# Substitutions in a minibinder against L-fuculose phosphate aldolase

The target is L-fuculose phosphate aldolase from Methanothermobacter. The site addressed here consists mostly of loops, bordered by short stretches of helix and strand, and is rich in acidic side chains.

Target sequence: MNPIREVVDVSLHIYRTGLVSGIGGNVSARMGDRVFITPTMVPLGEVSLRNVVVVDLNGRVIRGGRPSSELGLHLEVYRARPDVGGIVHTHSPHARAFSIAGVQIEKMEGFMGLGRGYIPMVPYHPPGSRELAAECGRVMVDEDAAILENHGVVCAGEGLRDALLLAEFIEESARTQFIAETLKSMKK

Starting minibinder, 67 residues: LLEELILKADRYSAAFIHYHNRFKEAVRSGASGEEVERKLRRAIKYAGKHGETLEEIVEEYEREKRQ

Co-folded model of the target and the binder:
Amino acid sequence: MNPIREVVDVSLHIYRTGLVSGIGGNVSARMGDRVFITPTMVPLGEVSLRNVVVVDLNGRVIRGGRPSSELGLHLEVYRARPDVGGIVHTHSPHARAFSIAGVQIEKMEGFMGLGRGYIPMVPYHPPGSRELAAECGRVMVDEDAAILENHGVVCAGEGLRDALLLAEFIEESARTQFIAETLKSMKK
Amino acid sequence: LLEELILKADRYSAAFIHYHNRFKEAVRSGASGEEVERKLRRAIKYAGKHGETLEEIVEEYEREKRQ
Repeated sequence: MNPIREVVDVSLHIYRTGLVSGIGGNVSARMGDRVFITPTMVPLGEVSLRNVVVVDLNGRVIRGGRPSSELGLHLEVYRARPDVGGIVHTHSPHARAFSIAGVQIEKMEGFMGLGRGYIPMVPYHPPGSRELAAECGRVMVDEDAAILENHGVVCAGEGLRDALLLAEFIEESARTQFIAETLKSMKK
Repeated sequence: LLEELILKADRYSAAFIHYHNRFKEAVRSGASGEEVERKLRRAIKYAGKHGETLEEIVEEYEREKRQ
């Protein structure tokens, strides 16, 4: 699999399906000791074979321009998880709403073997900060997804497609949970 | 071909070690049976993938040497 092509395809899909808007969100894949990540200040709908940035595991740019401002977050997750080959960060509407409201999103039974409980919430830190990156790495040592307070969602998978499917499922779960809770409140 | 398989084997080996260690720590810290099993299942998965990849490496190495 060509990791640059995969980053492009996933970025375009996320943008087209509304999991991000504007210049929000970022996507990366890892092959060996190299990370292929979306550029900063470029809408995911405009990511291309020419503008994907290649960095090493220390964040040094090997090829391309300026990487996503969340590069540190991606690197911390890769360092914590040797099994992870792809990371997706989204600002999808329903999951983001839960992150703002401080309400947990429930792990639905049978979802990719994640077990029961709630998707962990990372406390607010400024986007792009070292603190956010470090906290994500710590939380995701045993978790495949995290909700970033007042921000969005980070999903990790063995491959980039696995990370994408998890991000889509979390957005669907948040939407379903919101509707179900709204319906329950209307019964009163 | 061969280099890509070797990188793949390296990752599966590292993933196995990661989950094996997480499994041991979970047992030592008294984690729930469900959490312990989840970690062990992931370790088993990557041990299997590692072995499968090593077999692919053997086959590819033999193929390349015959040329």

All structures and outcomes below come from computational prediction, and none is measured in an experiment.

In the starting model, the binder's first helix lies against target residues R81, P82, D83, V141 and D142. Its second helix presents lysines and arginines to the target's D142, D144 and E158. Each candidate makes one substitution in the running best and is compared with it.

## 1. A14→I

A14→I is predicted to be harmful. Isoleucine rests on target P82 as alanine does, but the binder loses hydrogen bonds from H18 to the target's V141 backbone and from Y46 to target E158. New packing of binder K49 against E158 does not compensate. The bulky, branched side chain may disturb how the helix sits, and alanine stays.

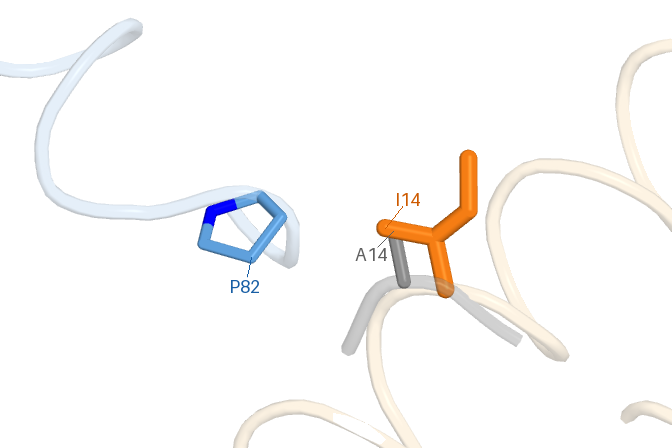
A14→I beside target P82, with the old side chain in gray, the new one in orange and target residues in blue. Throughout, dashed lines are the polar contacts of just the one model drawn; a bond that most other predictions lack is treated as absent in the text.

## 2. A14→S

With A14→S, predicted binding is essentially unchanged. Serine keeps the contact with target P82, and its hydroxyl finds no partner on the target. The starting design remains the running best.

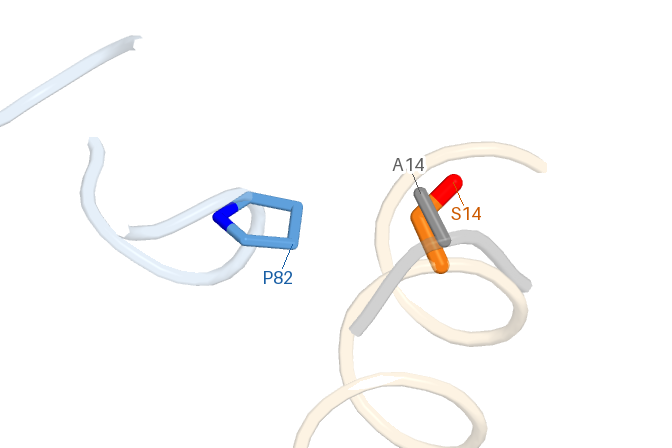
A14→S beside target P82.

## 3. R11→Q

R11→Q is predicted to be harmless, though without benefit. Arginine only grazes target R30, P82, V84, G85 and E158, and glutamine is similarly peripheral to R30, P82, D83 and V84. Neither engages the site firmly here, and the substitution is not kept.

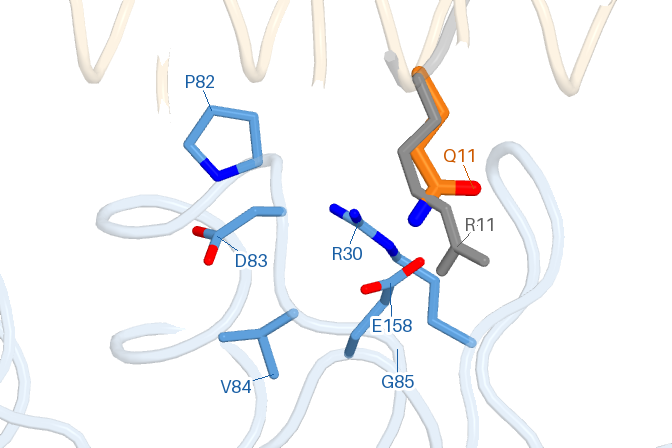
R11→Q with target R30, P82, D83, V84, G85 and E158.

## 4. R11→Y

R11→Y is computed to be unfavorable and is discarded. Arginine's contacts are light, and the tyrosine variant cannot be placed reliably on the target, so contacts offer no explanation.

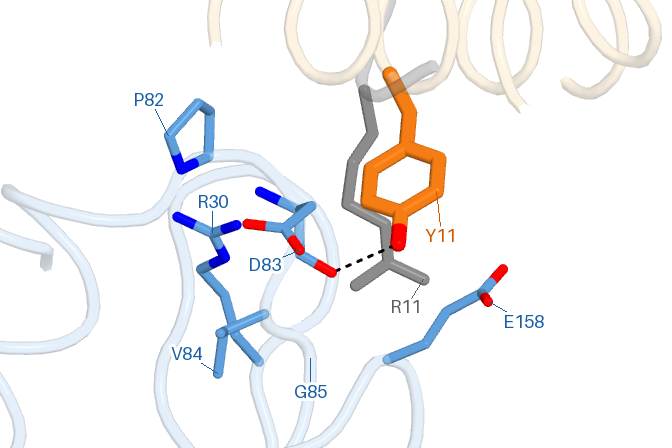
R11→Y with target R30, P82, D83, V84, G85 and E158.

## 5. Y19→W

Predicted binding is improved by Y19→W. Tyrosine hydrogen-bonds to target R81 and D83 and lies against D83. Tryptophan gives up the bond to R81, keeps the one to D83, and packs across R81, D83 and D142. The neighboring binder residue H18 also gains packing against target R81 and V141.

The larger indole ring probably helps by covering more surface while still offering a hydrogen-bond donor to the aspartate. This candidate becomes the running best.

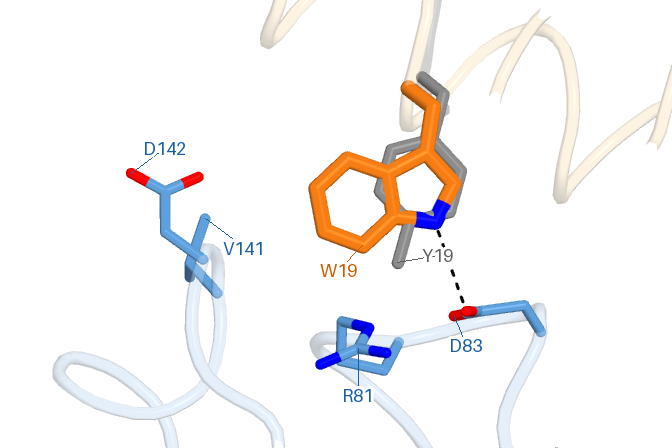
Y19→W with target R81, D83, V141 and D142.

## 6. A14→S

Made alongside W19, A14→S is computed to be neutral. Serine and alanine again both sit against target P82, with no other change in contacts. Alanine is retained.

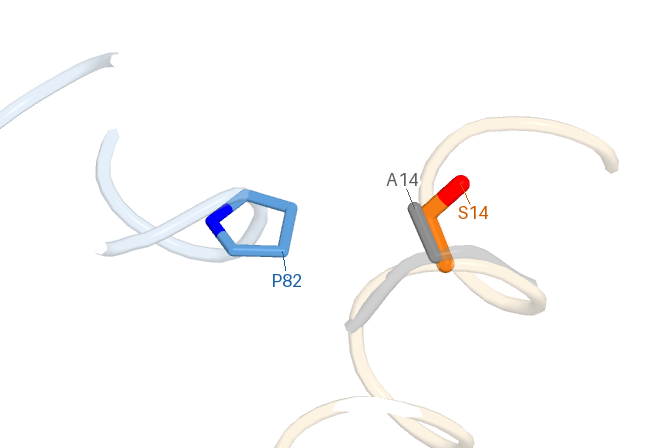
A14→S next to target P82.

## 7. A15→G

A15→G is predicted to be helpful. Alanine packs against target D83, whereas glycine hardly reaches it, and the surrounding contacts rearrange. Binder Y12 gains a hydrogen bond and packing with target E158. Binder R11 now leans on D83 but loses the hydrogen bonds to the D83 and E158 backbones that it makes in the W19 design, and W19 itself stops packing against D83.

Glycine usually costs helix stability, but removing the methyl group may let this helix settle differently against the loops. G15 is carried forward with W19.

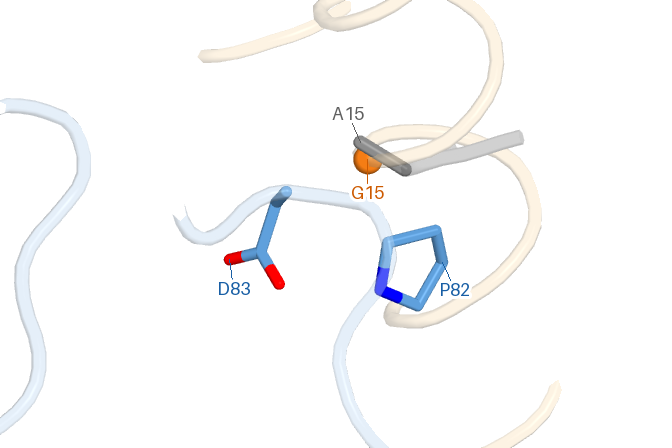
A15→G with target P82 and D83.

## 8. Y46→K

Predicted binding is greatly reduced by Y46→K. In the running best, this second-helix tyrosine hydrogen-bonds to target D83 and packs against both D83 and E158. Lysine offers only a salt bridge to E158, and the binder shifts on the target. Binder Y12 loses its hold on E158, and R11 its packing on D83. Like charges also approach, binder E35 near target D142 and binder R38 near target K107.

A complementary charge apparently cannot replace a ring that helps set the binder's position. Tyrosine stays.

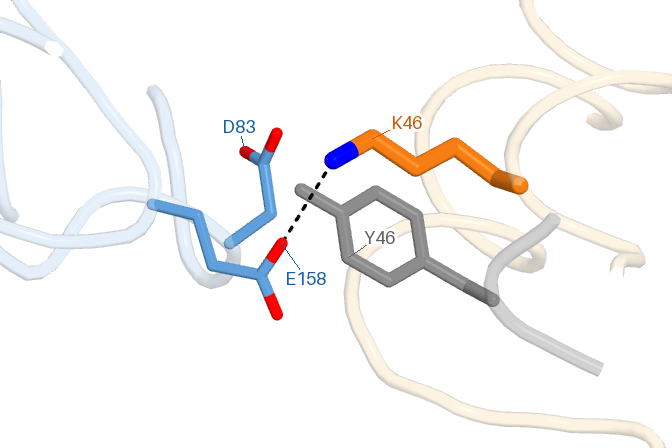
Y46→K with target D83 and E158.

## 9. L7→F

L7→F is predicted to be harmless. Leucine contacts target M31, and phenylalanine extends that contact to G32, while binder R11 regains its hydrogen bond to the target's E158 backbone. These additions bring no clear advantage, and leucine is kept.

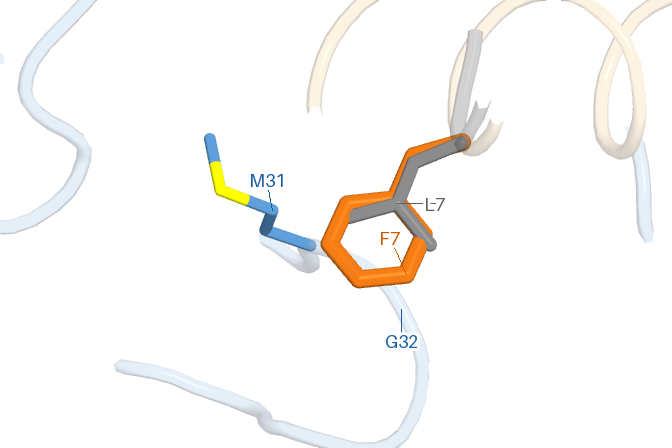
L7→F with target M31 and G32.

## 10. E34→Q

E34→Q leaves predicted binding about the same. Glutamate packs against target R116 and forms a salt bridge with it, whereas glutamine only brushes it. Binder R11 and R42 gain hydrogen bonds to the target backbone at E158 and G113, respectively. Either these offset the loss or the salt bridge contributes little. The substitution is not adopted.

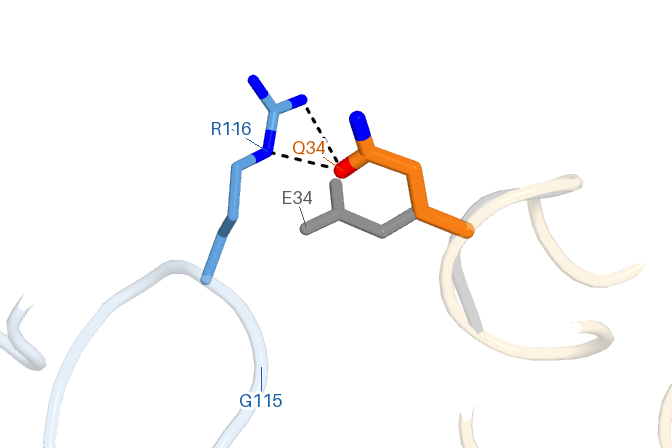
E34→Q with target G115 and R116.

## 11. R11→Q

In the design carrying A15→G + Y19→W, R11→Q is computed to be favorable. Arginine here simply packs against target D83. Glutamine keeps that packing and hydrogen-bonds to the backbones of target D83 and E158, restoring links lost when G15 was introduced.

The same substitution is neutral in the starting design, which suggests that the intervening changes position the shorter amide side chain to reach the backbone. Q11 joins the running best.

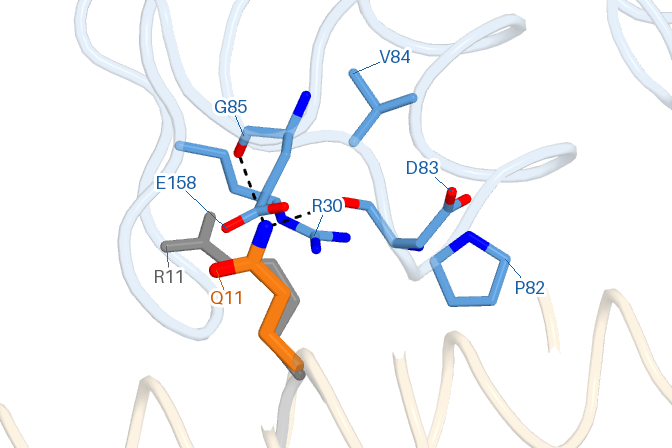
R11→Q among target R30, P82, D83, V84, G85 and E158.

## 12. A14→N

Predicted binding is effectively unchanged by A14→N. Asparagine maintains the contact with target P82, and binder K45 gains a salt bridge to target E158. Since serine is also tolerated, isoleucine's penalty plausibly reflects its bulk or its branching near the backbone. Alanine remains.

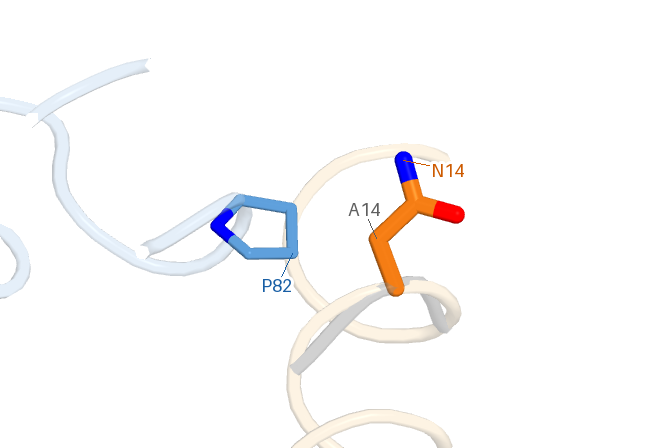
A14→N beside target P82.

## 13. E34→D

E34→D is computed to be neutral. The shorter aspartate preserves the salt bridge with target R116 but loses glutamate's packing against it, so that packing seems dispensable. The running best keeps glutamate.

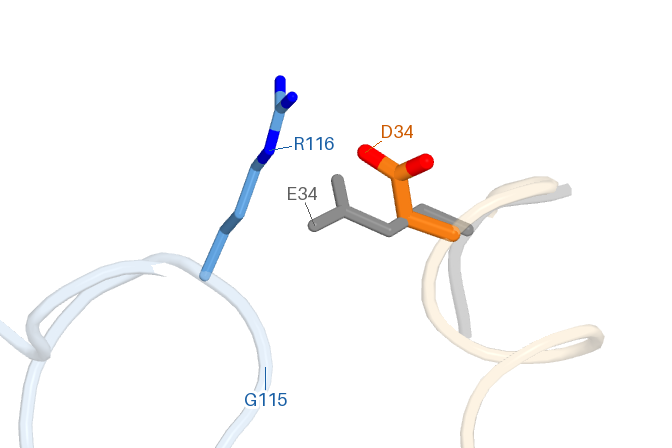
E34→D with target G115 and R116.

## 14. Y12→H

Y12→H is predicted to be harmless. Histidine retains the hydrogen bond to target E158 without tyrosine's packing, and binder R42 gains a salt bridge to target D83. A smaller hydrogen-bonding ring appears sufficient, but it is not carried forward.

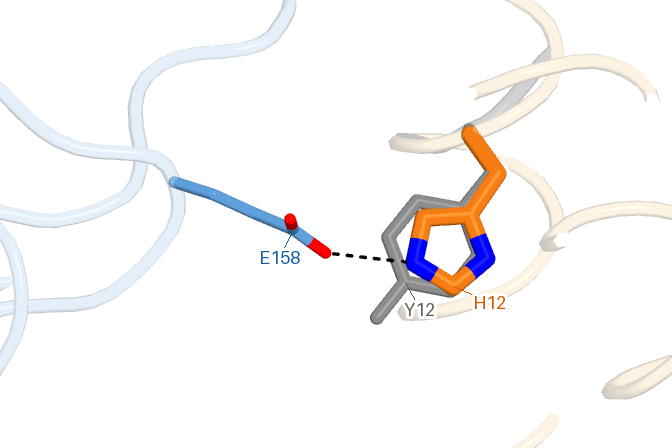
Y12→H beside target E158.

## 15. R38→N

With R38→N, predicted binding is largely unchanged. Arginine hydrogen-bonds to the backbone of target D142, while asparagine loses that bond and merely skims target G115. The bond probably adds little, although arginine stays in place.

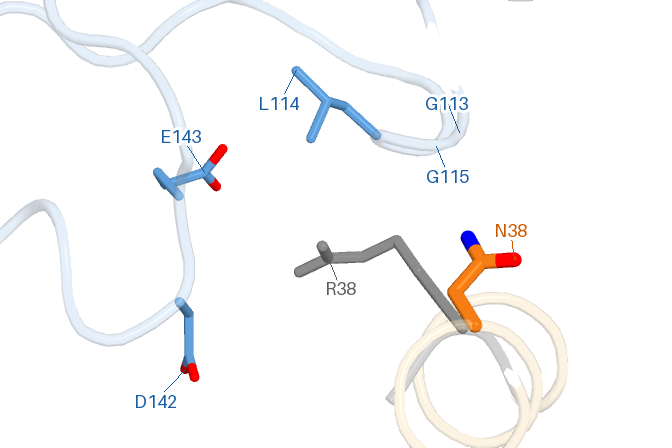
R38→N with target G113, L114, G115, D142 and E143.

## 16. R22→Y

R22→Y is computed to be strongly unfavorable. Arginine lies against target V141 and forms a salt bridge with D142, a pairing that uncharged tyrosine cannot reproduce. Losing it is a plausible cause, but the variant has no dependable modelled position, so lost charge cannot be separated from poor fit of the ring. Arginine is retained.

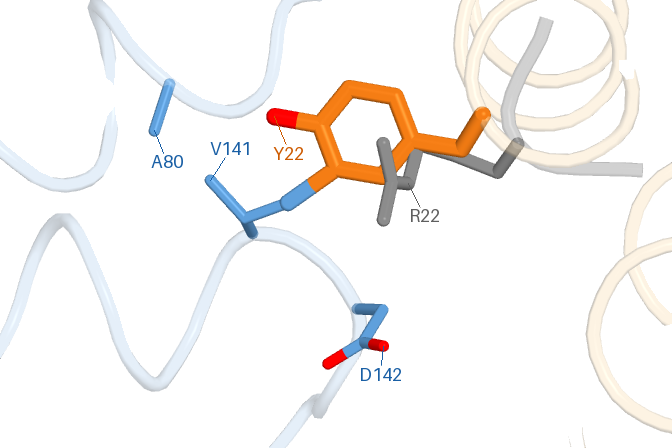
R22→Y with target A80, V141 and D142.

## The resulting design and the target's preferences

The best design overall is candidate 11, which carries R11→Q + A15→G + Y19→W. Its predicted binding is greatly improved over the start, and its interface is modelled with confidence.

Final sequence: LLEELILKADQYSAGFIHWHNRFKEAVRSGASGEEVERKLRRAIKYAGKHGETLEEIVEEYEREKRQ

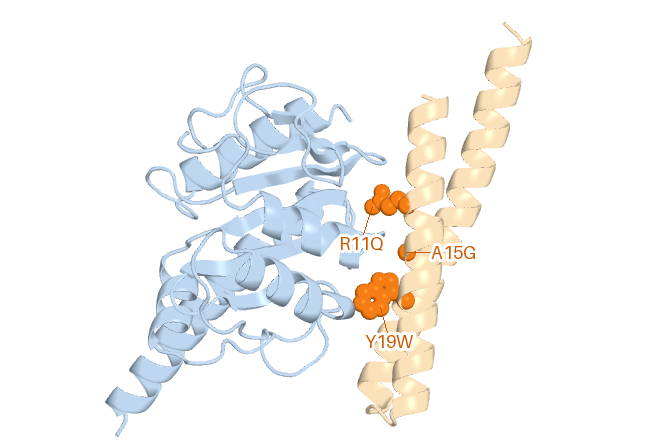
The final complex, with the target in pale blue, the binder in pale orange and the side chains that differ from the start as orange spheres.

On the binder's first helix, the predictions favor a close fit to the target loop around D83. That means glycine at position 15, tryptophan at 19 to span target R81 and D142 while bonding to D83, and, with those present, glutamine at 11 to bond to the target backbone. Binder H18 and R22 both contact target V141, and R22 also pairs with D142. Position 14 accepts alanine, serine or asparagine, position 12 tyrosine or histidine, and position 7 leucine or phenylalanine.

On the second helix, the predictions favor tyrosine at 46, lying across target D83 and E158. Binder K39, R42 and K49 pair with target D142, D144 and E158, respectively, although no candidate tests them directly. Positions 34 and 38 tolerate the polar replacements tried.

The substitutions to avoid, by these predictions, are isoleucine at 14, tyrosine at 11 and, above all, lysine at 46 and tyrosine at 22. Acidic as the site is, it appears to favor positive charge at particular positions, with aromatic packing and neutral hydrogen-bonding groups around D83.